Engineer: How does a small helical binder hold on to a sheet of greasy and aromatic side chains with charges at its edges? That is the problem posed by this site on acyloxyacyl hydrolase from Pseudomonadota.

The target sequence is: MLVLAEPSRGETPRHEPRYGVTIYAARISSERTWQHVIRNPFGADYADAFLLVGALSRVWAERREGALLLEAEMQAAYNFGEQHHWEFNAAPLVARWQRFPWNERVATSAAFGIGLSWSTEVPELEVKLEGDSRQLLVYWMLELTAGPPRGRWAASLRLHHRSGGFGLLADDGGMNAIGIGVRYRF

The starting 68-residue minibinder is: KDKDDKDKDDDKDKDKKDKDKDDDDDKKKIAGLALLSLLAAMAKAIKDDDDEAALKALVKAFPLVLYI

Co-folded model of the target and the binder:
């Protein structure tokens, strides 16, 4: 785990949580770009391919008096349906904005994270749709969360994305998935 | 902008198409190198516990990521 350098600050109770667990289920879109999926998520084409994802995160920095959090996240995703394999993703840097004018009614956050995705095999669906793929690709995500004010639970809506990174890791491959789940902070 | 030298023979169209493909490949390589540099800067900033540098690298990477 990358967050080993924290000294002993555990004896003072913190009213701000530093960890999060997110569990979500997602469906993989067969659209070529994430923009097409976001523009029309209910009319986009989807494959019979799904993810069940567990993610663990930790805040390692905050800015703007807590409005902006920097987090690290690790996750395991099980792919099922048309394909069956595990996918392990790490986003060592996630930026989460959590100050919106309506937060006293609905606690809201928006996040962007980037890192790497390692699939236990070359994903069959990515090869089918894109012609090729790789086990190691760039991972990134966008997330919206919403939940009760001052609560620790939130609903999560996530764009889950694998990409070749302009050919950095692959010329072809990648996927877009839309996921819904819950996030618990502790 | 297009240079106005497309009034050459038919081989020009093939050469122009090949040149445009090479230009697109070069732009992709430049974007990939930029992304790699920003990912390296993020990793260094995280290692150094430098949240300002990490955030700067992330902000610069965001517009590139939107196109992959």
């Amino acid at each position: 785990m990358l967050v080993l350098a924290e000294p002993s600050r555990g004896e003072t109770p913190r009213h701000e949580p530093r960890y999060g667990v997110t569990i979500y289920a997602a469906r993989i879109s067969s659209e070529r770009t994430w923009q097409h999926v976001i523009r029309n998520p209910f009319g986009a084409d989807y494959a019979d391919a799904f993810l069940l994802v567990g993610a663990l995160s930790r805040v390692w920095a905050e800015r703007r008096e807590g409005a902006l959090l920097l987090e690290a996240e690790m996750q395991a995703a099980y792919n099922f349906g048309e394909q069956h394999h595990w996918e392990f993703n790490a986003a060592p840097l996630v930026a989460r904005w959590q100050r919106f004018p309506w937060n006293e009614r609905v606690a809201t956050s928006a996040a962007f994270g980037i890192g790497l995705s390692w699939s236990t095999e070359v994903p069959e669906l990515e090869v089918k749709l894109e012609g090729d793929s790789r086990q190691l690709l760039v991972y990134w995500m966008l997330e919206l969360t919403a939940g009760p004010p001052r609560g620790r639970w939130a609903a999560s809506l996530r764009l889950h994305h694998r990409s070749g990174g302009f050919g950095l890791l692959a010329d072809d491959g990648g996927m877009n998935a839309i996921g819904i789940g819950v996030r618990y902070r502790f | 902008k297009d240079k106005d030298d497309k009034d050459k023979d038919d081989d020009k169209d093939k050469d122009k198409k090949d040149k445009d493909k090479d230009d697109d490949d070069d732009k992709k390589k430049i974007a990939g190198l930029a992304l790699l540099s920003l990912l390296a800067a993020m990793a260094k900033a995280i290692k150094d516990d430098d949240d300002e540098a990490a955030l700067k690298a992330l902000v610069k990477a965001f517009p590139l990521v939107l196109y992959i």

Analyst: Every structure and outcome here is computed, with no lab measurement behind it. The binder meets the target with two helices and a short tail. Each design adds mutations to the parent, meaning the best binder so far, and is compared with it.

Engineer: Is binding preserved with E52→L and L55→K?

Analyst: No, predicted binding is greatly reduced. In the parent's second helix, L55 rests against target R63, L68 and L70, while E52 grazes R63. The variant has no reliable placement, but removing an acid and adding a positive charge beside an arginine and leucines is plausibly unfavorable.

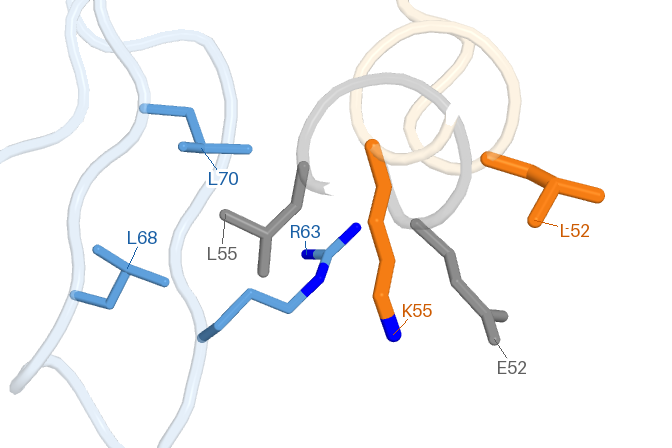
L55→K and E52→L near target R63, L68 and L70, with old side chains gray, new ones orange and target residues blue. These views use one predicted model apiece and draw its polar contacts as dashes; the discussion ignores those that don't recur across predictions.

Engineer: True or false: L35→R with L36→Y strengthens binding.

Analyst: False; modelled binding gets much weaker. These first-helix leucines touch target G165 and L168, respectively. The variant's position is uncertain. Arginine may suit that uncharged loop poorly, or tyrosine may be too bulky.

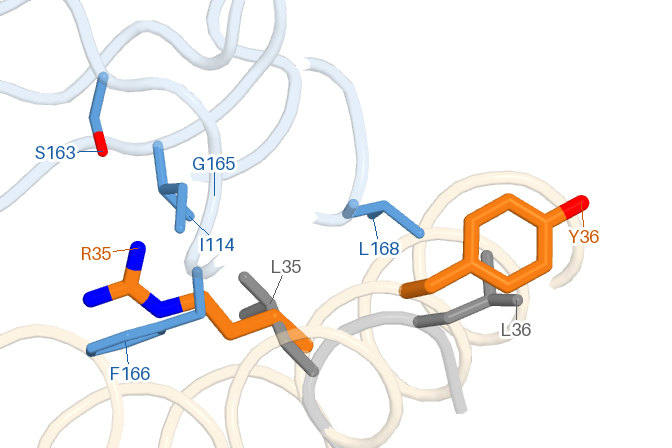
L35→R and L36→Y with target I114, S163, G165, F166 and L168.

Engineer: Sort I46→E with L66→Q: stronger binder, weaker binder or no change?

Analyst: A much weaker binder, by prediction, with no dependable docking. The parent's I46 lies against target W60 and P92. Its L66 touches target W34 and makes backbone hydrogen bonds to W34 and Q35. Both mutations put polar groups against tryptophans, probably sacrificing hydrophobic contact.

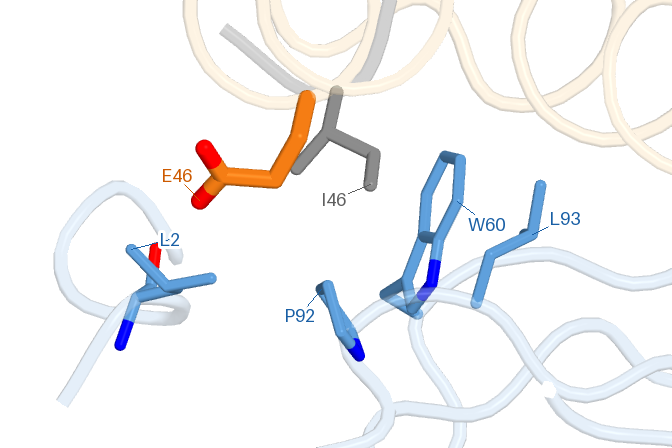
I46→E, laid onto the parent's pose, with target L2, W60, P92 and L93.

Engineer: Is D49→N with D51→E harmful or helpful to the complex?

Analyst: Harmful in the model. D49, in the loop between the helices, only brushes target W60. D51 contacts target W60 and A61 and forms a salt bridge with R63. The variant cannot be placed with confidence, so why such conservative changes hurt is unclear.

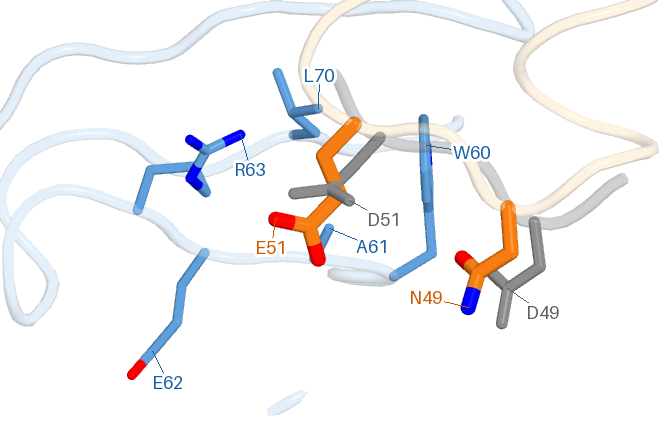
D51→E and D49→N with target W60, A61, E62, R63 and L70.

Engineer: In which direction do D51→A and L58→N push binding?

Analyst: Downward, by prediction, leaving the docking uncertain. Alanine cannot form the salt bridge to target R63. L58 normally covers target L93, A95 and F112, where asparagine's amide would likely lack hydrogen-bond partners. The two effects cannot be separated.

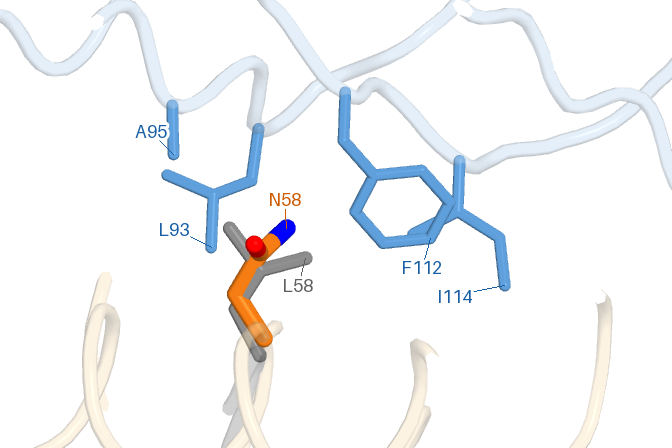
L58→N with target L93, A95, F112 and I114.

Engineer: Does binding survive L64→F and V65→A?

Analyst: No, it is predicted to fall steeply. Near the second helix's end, L64 meets target F166, and V65 nestles among target F112, I114 and W140. No trustworthy arrangement emerges. Alanine may leave a hollow, while phenylalanine may crowd its neighbor.

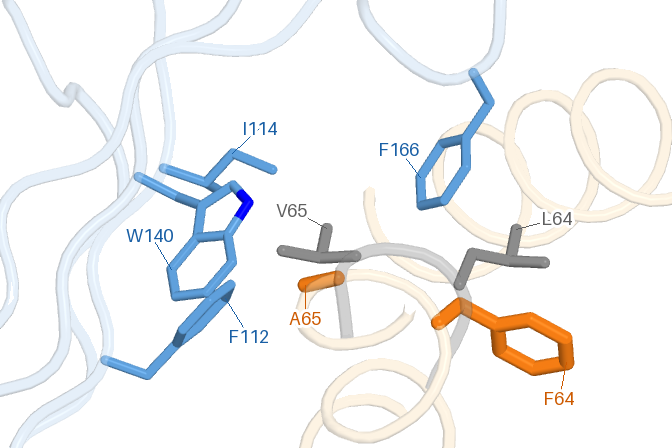
V65→A and L64→F with target F112, I114, W140 and F166.

Engineer: True or false: L55→I with V65→A improves binding.

Analyst: False; expected binding is far weaker, again without a settled placement. The recurrence of V65→A suggests that filling the space by target F112, I114 and W140 matters. Still, isoleucine branches closer to the backbone than leucine and could disturb the fit at target L68 and L70.

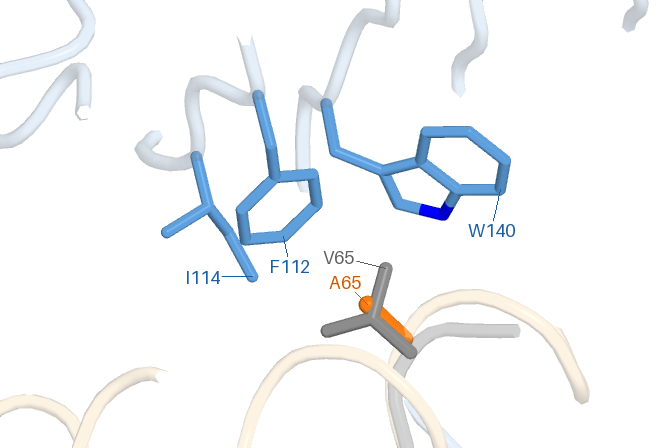
V65→A with target F112, I114 and W140.

Engineer: Where do L39→Q and L58→M belong: stronger, weaker or unchanged?

Analyst: Much weaker, as computed. The parent's L39 touches target I114, close to the patch beneath binder L58. The variant's docking is unresolved. Glutamine adds polarity and methionine adds flexibility, and either might loosen this greasy center.

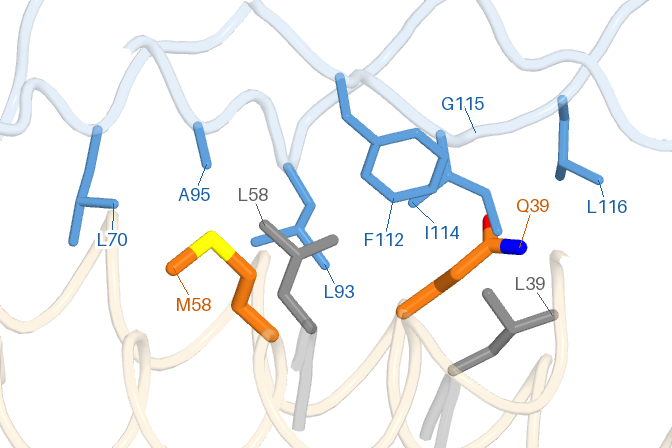
L58→M and L39→Q with target L70, L93, A95, F112, I114, G115 and L116.

Engineer: Do D51→P and I68→M harm or help?

Analyst: They help greatly in the prediction, and this becomes the parent. P51 touches target A61 and R63, and binder E52 takes over the salt bridge. Proline often suits the beginning of a helix, which may matter here.

At the tail, I68 contacted target W140, S163, G165 and F166, with backbone hydrogen bonds to H161 and S163. M68 loses those bonds and W140 but reaches V138. Binder L35 also gains target L168, while L55 leaves R63. Neither mutation can take sole credit.

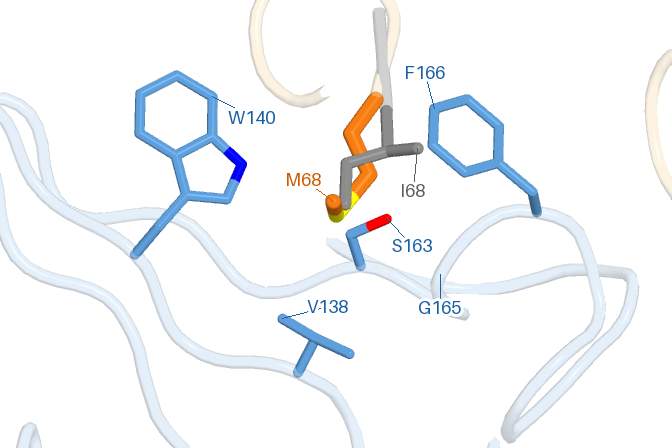
I68→M with target V138, W140, S163, G165 and F166.

Engineer: Which way do L36→K and E52→D move binding?

Analyst: Upward in the model, and both carry forward. K36 still touches target L168, presumably through its hydrocarbon stem. D52 keeps the salt bridge to target R63 with a shorter side chain, and binder L55 picks up target L70. That end may sit more snugly, though the contacts change little.

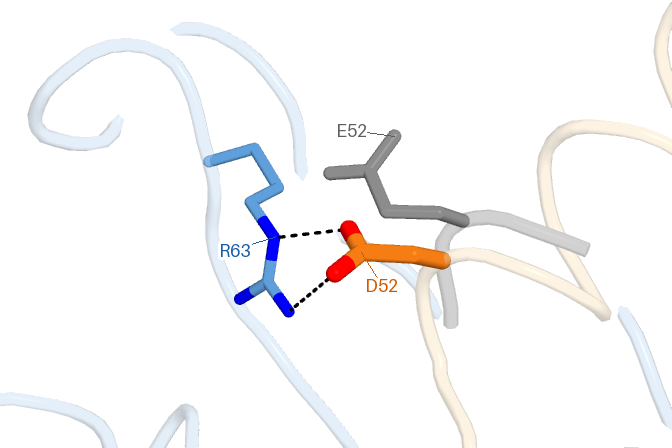
E52→D with target R63.

Engineer: Is binding maintained with A31→L and F62→D?

Analyst: No, predicted binding drops. L31, in the first helix, touches target F166 as alanine did. F62 lay against target F112, whereas D62 finds no lasting partner, a likely cost. Binder L35 and V65 gain contacts, but K28 loses a salt bridge to target D171, and L66 a backbone bond to target W34.

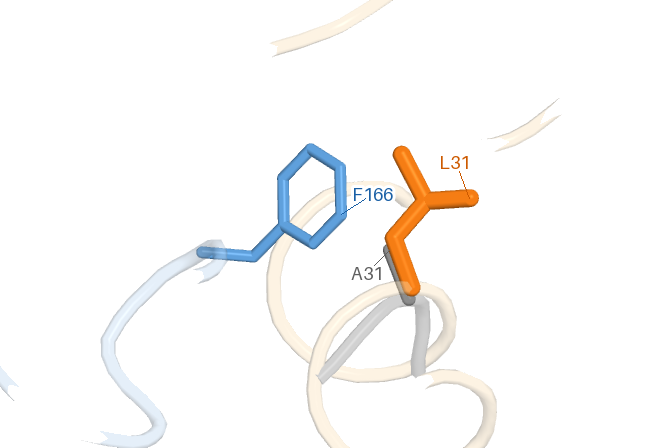
A31→L with target F166.

Engineer: True or false: D49→S with P51→Q tightens binding.

Analyst: False; modelled binding weakens. In this parent, D49 hydrogen-bonds to target W60, and P51 touches target W60, A61 and R63. S49 makes no stable contact, and Q51 keeps only A61. Binder L58 gains target V94, but I46 also leaves W60, suggesting a looser hold around that tryptophan.

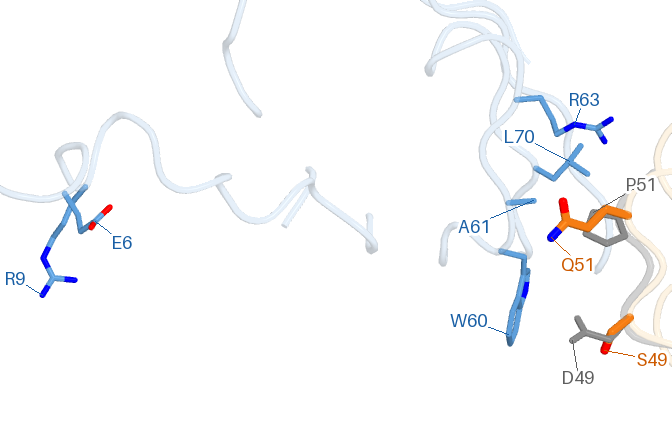
P51→Q and D49→S with target E6, R9, W60, A61, R63 and L70.

Engineer: How would you class D49→A with F62→P: stronger, weaker or the same?

Analyst: Far weaker, by prediction. A49 gives up the hydrogen bond to target W60. P62 still touches target F112, but a proline within a helix probably distorts it. Binder L39 and I46 lose target I114 and W60, respectively, although L35 and A61 gain contacts.

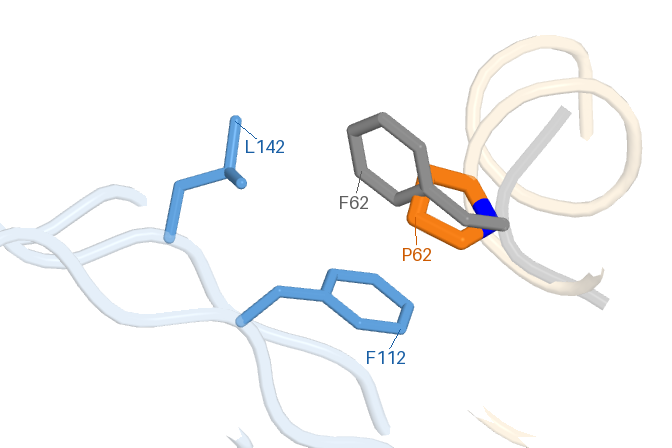
F62→P with target F112 and L142.

Engineer: Are D48→A and L66→V damaging or beneficial?

Analyst: Neither; they are roughly neutral in the model, so the parent stays. Position 48, ending the first helix, has no persistent contact either way. V66 keeps the backbone bonds to target W34 and Q35, still touches W34 and adds W140. Binder V65 gains target I114, while Y67 loses target F166. A smaller hydrophobic residue seems sufficient at 66.

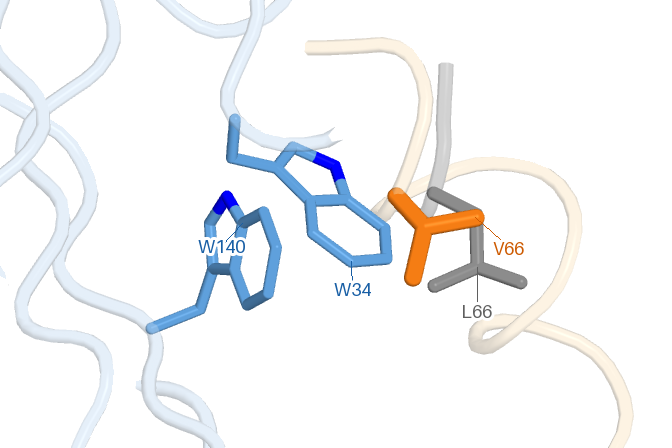
L66→V with target W34 and W140.

Engineer: In which direction do D52→Y and V65→L take binding?

Analyst: Sharply downward, as computed, with no credible placement. Tyrosine cannot replace the salt bridge to target R63, and leucine may overfill valine's space against target F112 and W140. Either could be responsible.

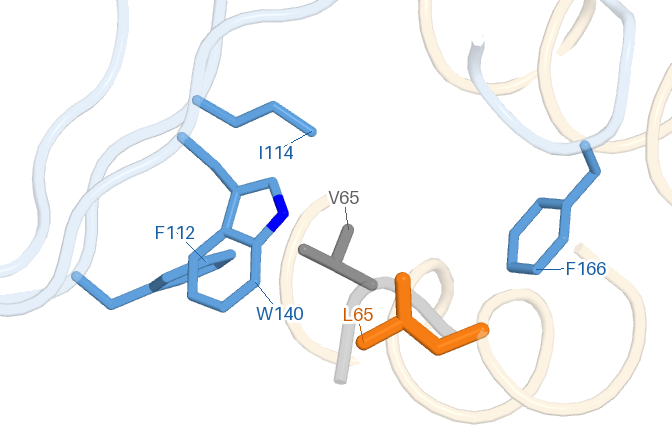
V65→L, laid onto the parent's pose, with target F112, I114, W140 and F166.

Engineer: Is binding preserved with A31→Q and A57→V?

Analyst: Preserved and improved, by prediction, making this the parent. Q31 keeps the contact with target F166. In the second helix, A57 had no regular partner, but V57 reaches target L93. Binder M42, A54 and L58 gain target P92, L70 and V94, respectively, while L39 loses target I114 and M68 loses G165. Fuller coverage around L93 may explain the gain, though valine is never tried alone.

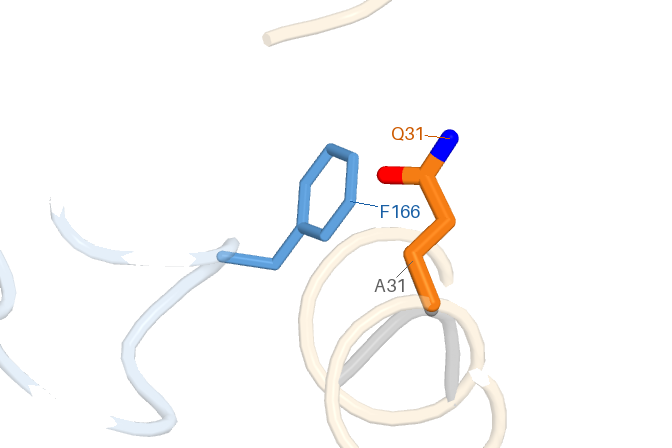
A31→Q with target F166.

Engineer: True or false: L35→I with F62→L strengthens binding.

Analyst: False; expected binding is weaker. I35 keeps target L168 but trades G165 for F166, and L62 still touches target F112. Binder M68 regains target G165, while P51 loses target W60. An aromatic ring may suit F112 better, but these contacts do not settle the cause.

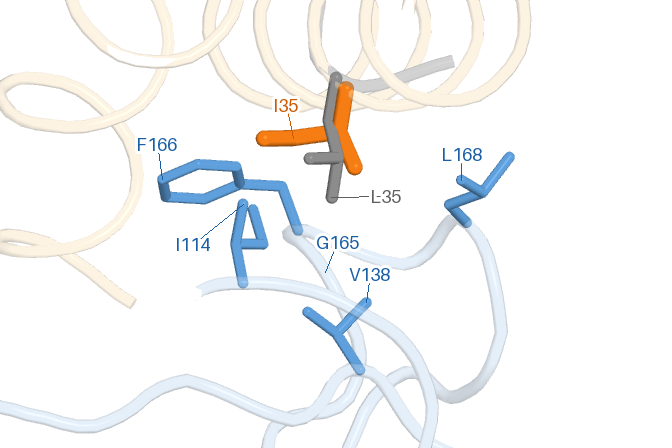
L35→I with target I114, V138, G165, F166 and L168.

Engineer: Which design is best overall?

Analyst: The one carrying A31→Q, L36→K, D51→P, E52→D, A57→V and I68→M. It is predicted to bind far better than the start, with a confidently modelled interface.

Its sequence is: KDKDDKDKDDDKDKDKKDKDKDDDDDKKKIQGLALKSLLAAMAKAIKDDDPDAALKVLVKAFPLVLYM

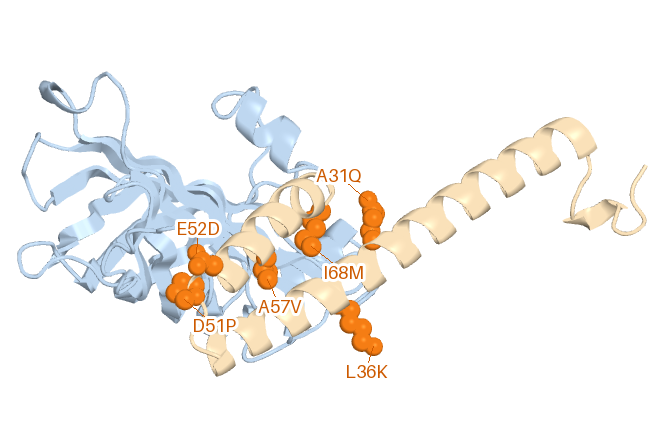
The final complex, with the target pale blue, the binder pale orange and side chains that differ from the start as orange spheres.

Engineer: So what does this target want from a binder?

Analyst: The predictions favor a hydrophobic face with a few polar anchors, although paired mutations make each preference an inference. Binder M42, A54, V57 and L58 cover target L93, and L55 meets target L68 and L70. Target F112 and W140 seem to want specific shapes, with phenylalanine at binder position 62 and valine at 65.

Around target W60 and R63, the favored binder has isoleucine at 46, a hydrogen-bonding aspartate at 49, proline at 51 and an acid at 52. At the other end, binder L35, L64 and M68 lie against the target loop around F166, while leucine or valine at 66 meets target W34. Positions 31 and 36 can carry long polar side chains.

The predictions argue against polar or charged replacements at 35, 39, 46, 55, 58 and 62, proline within the second helix, resizing V65, and giving up the acids at 49 and 52.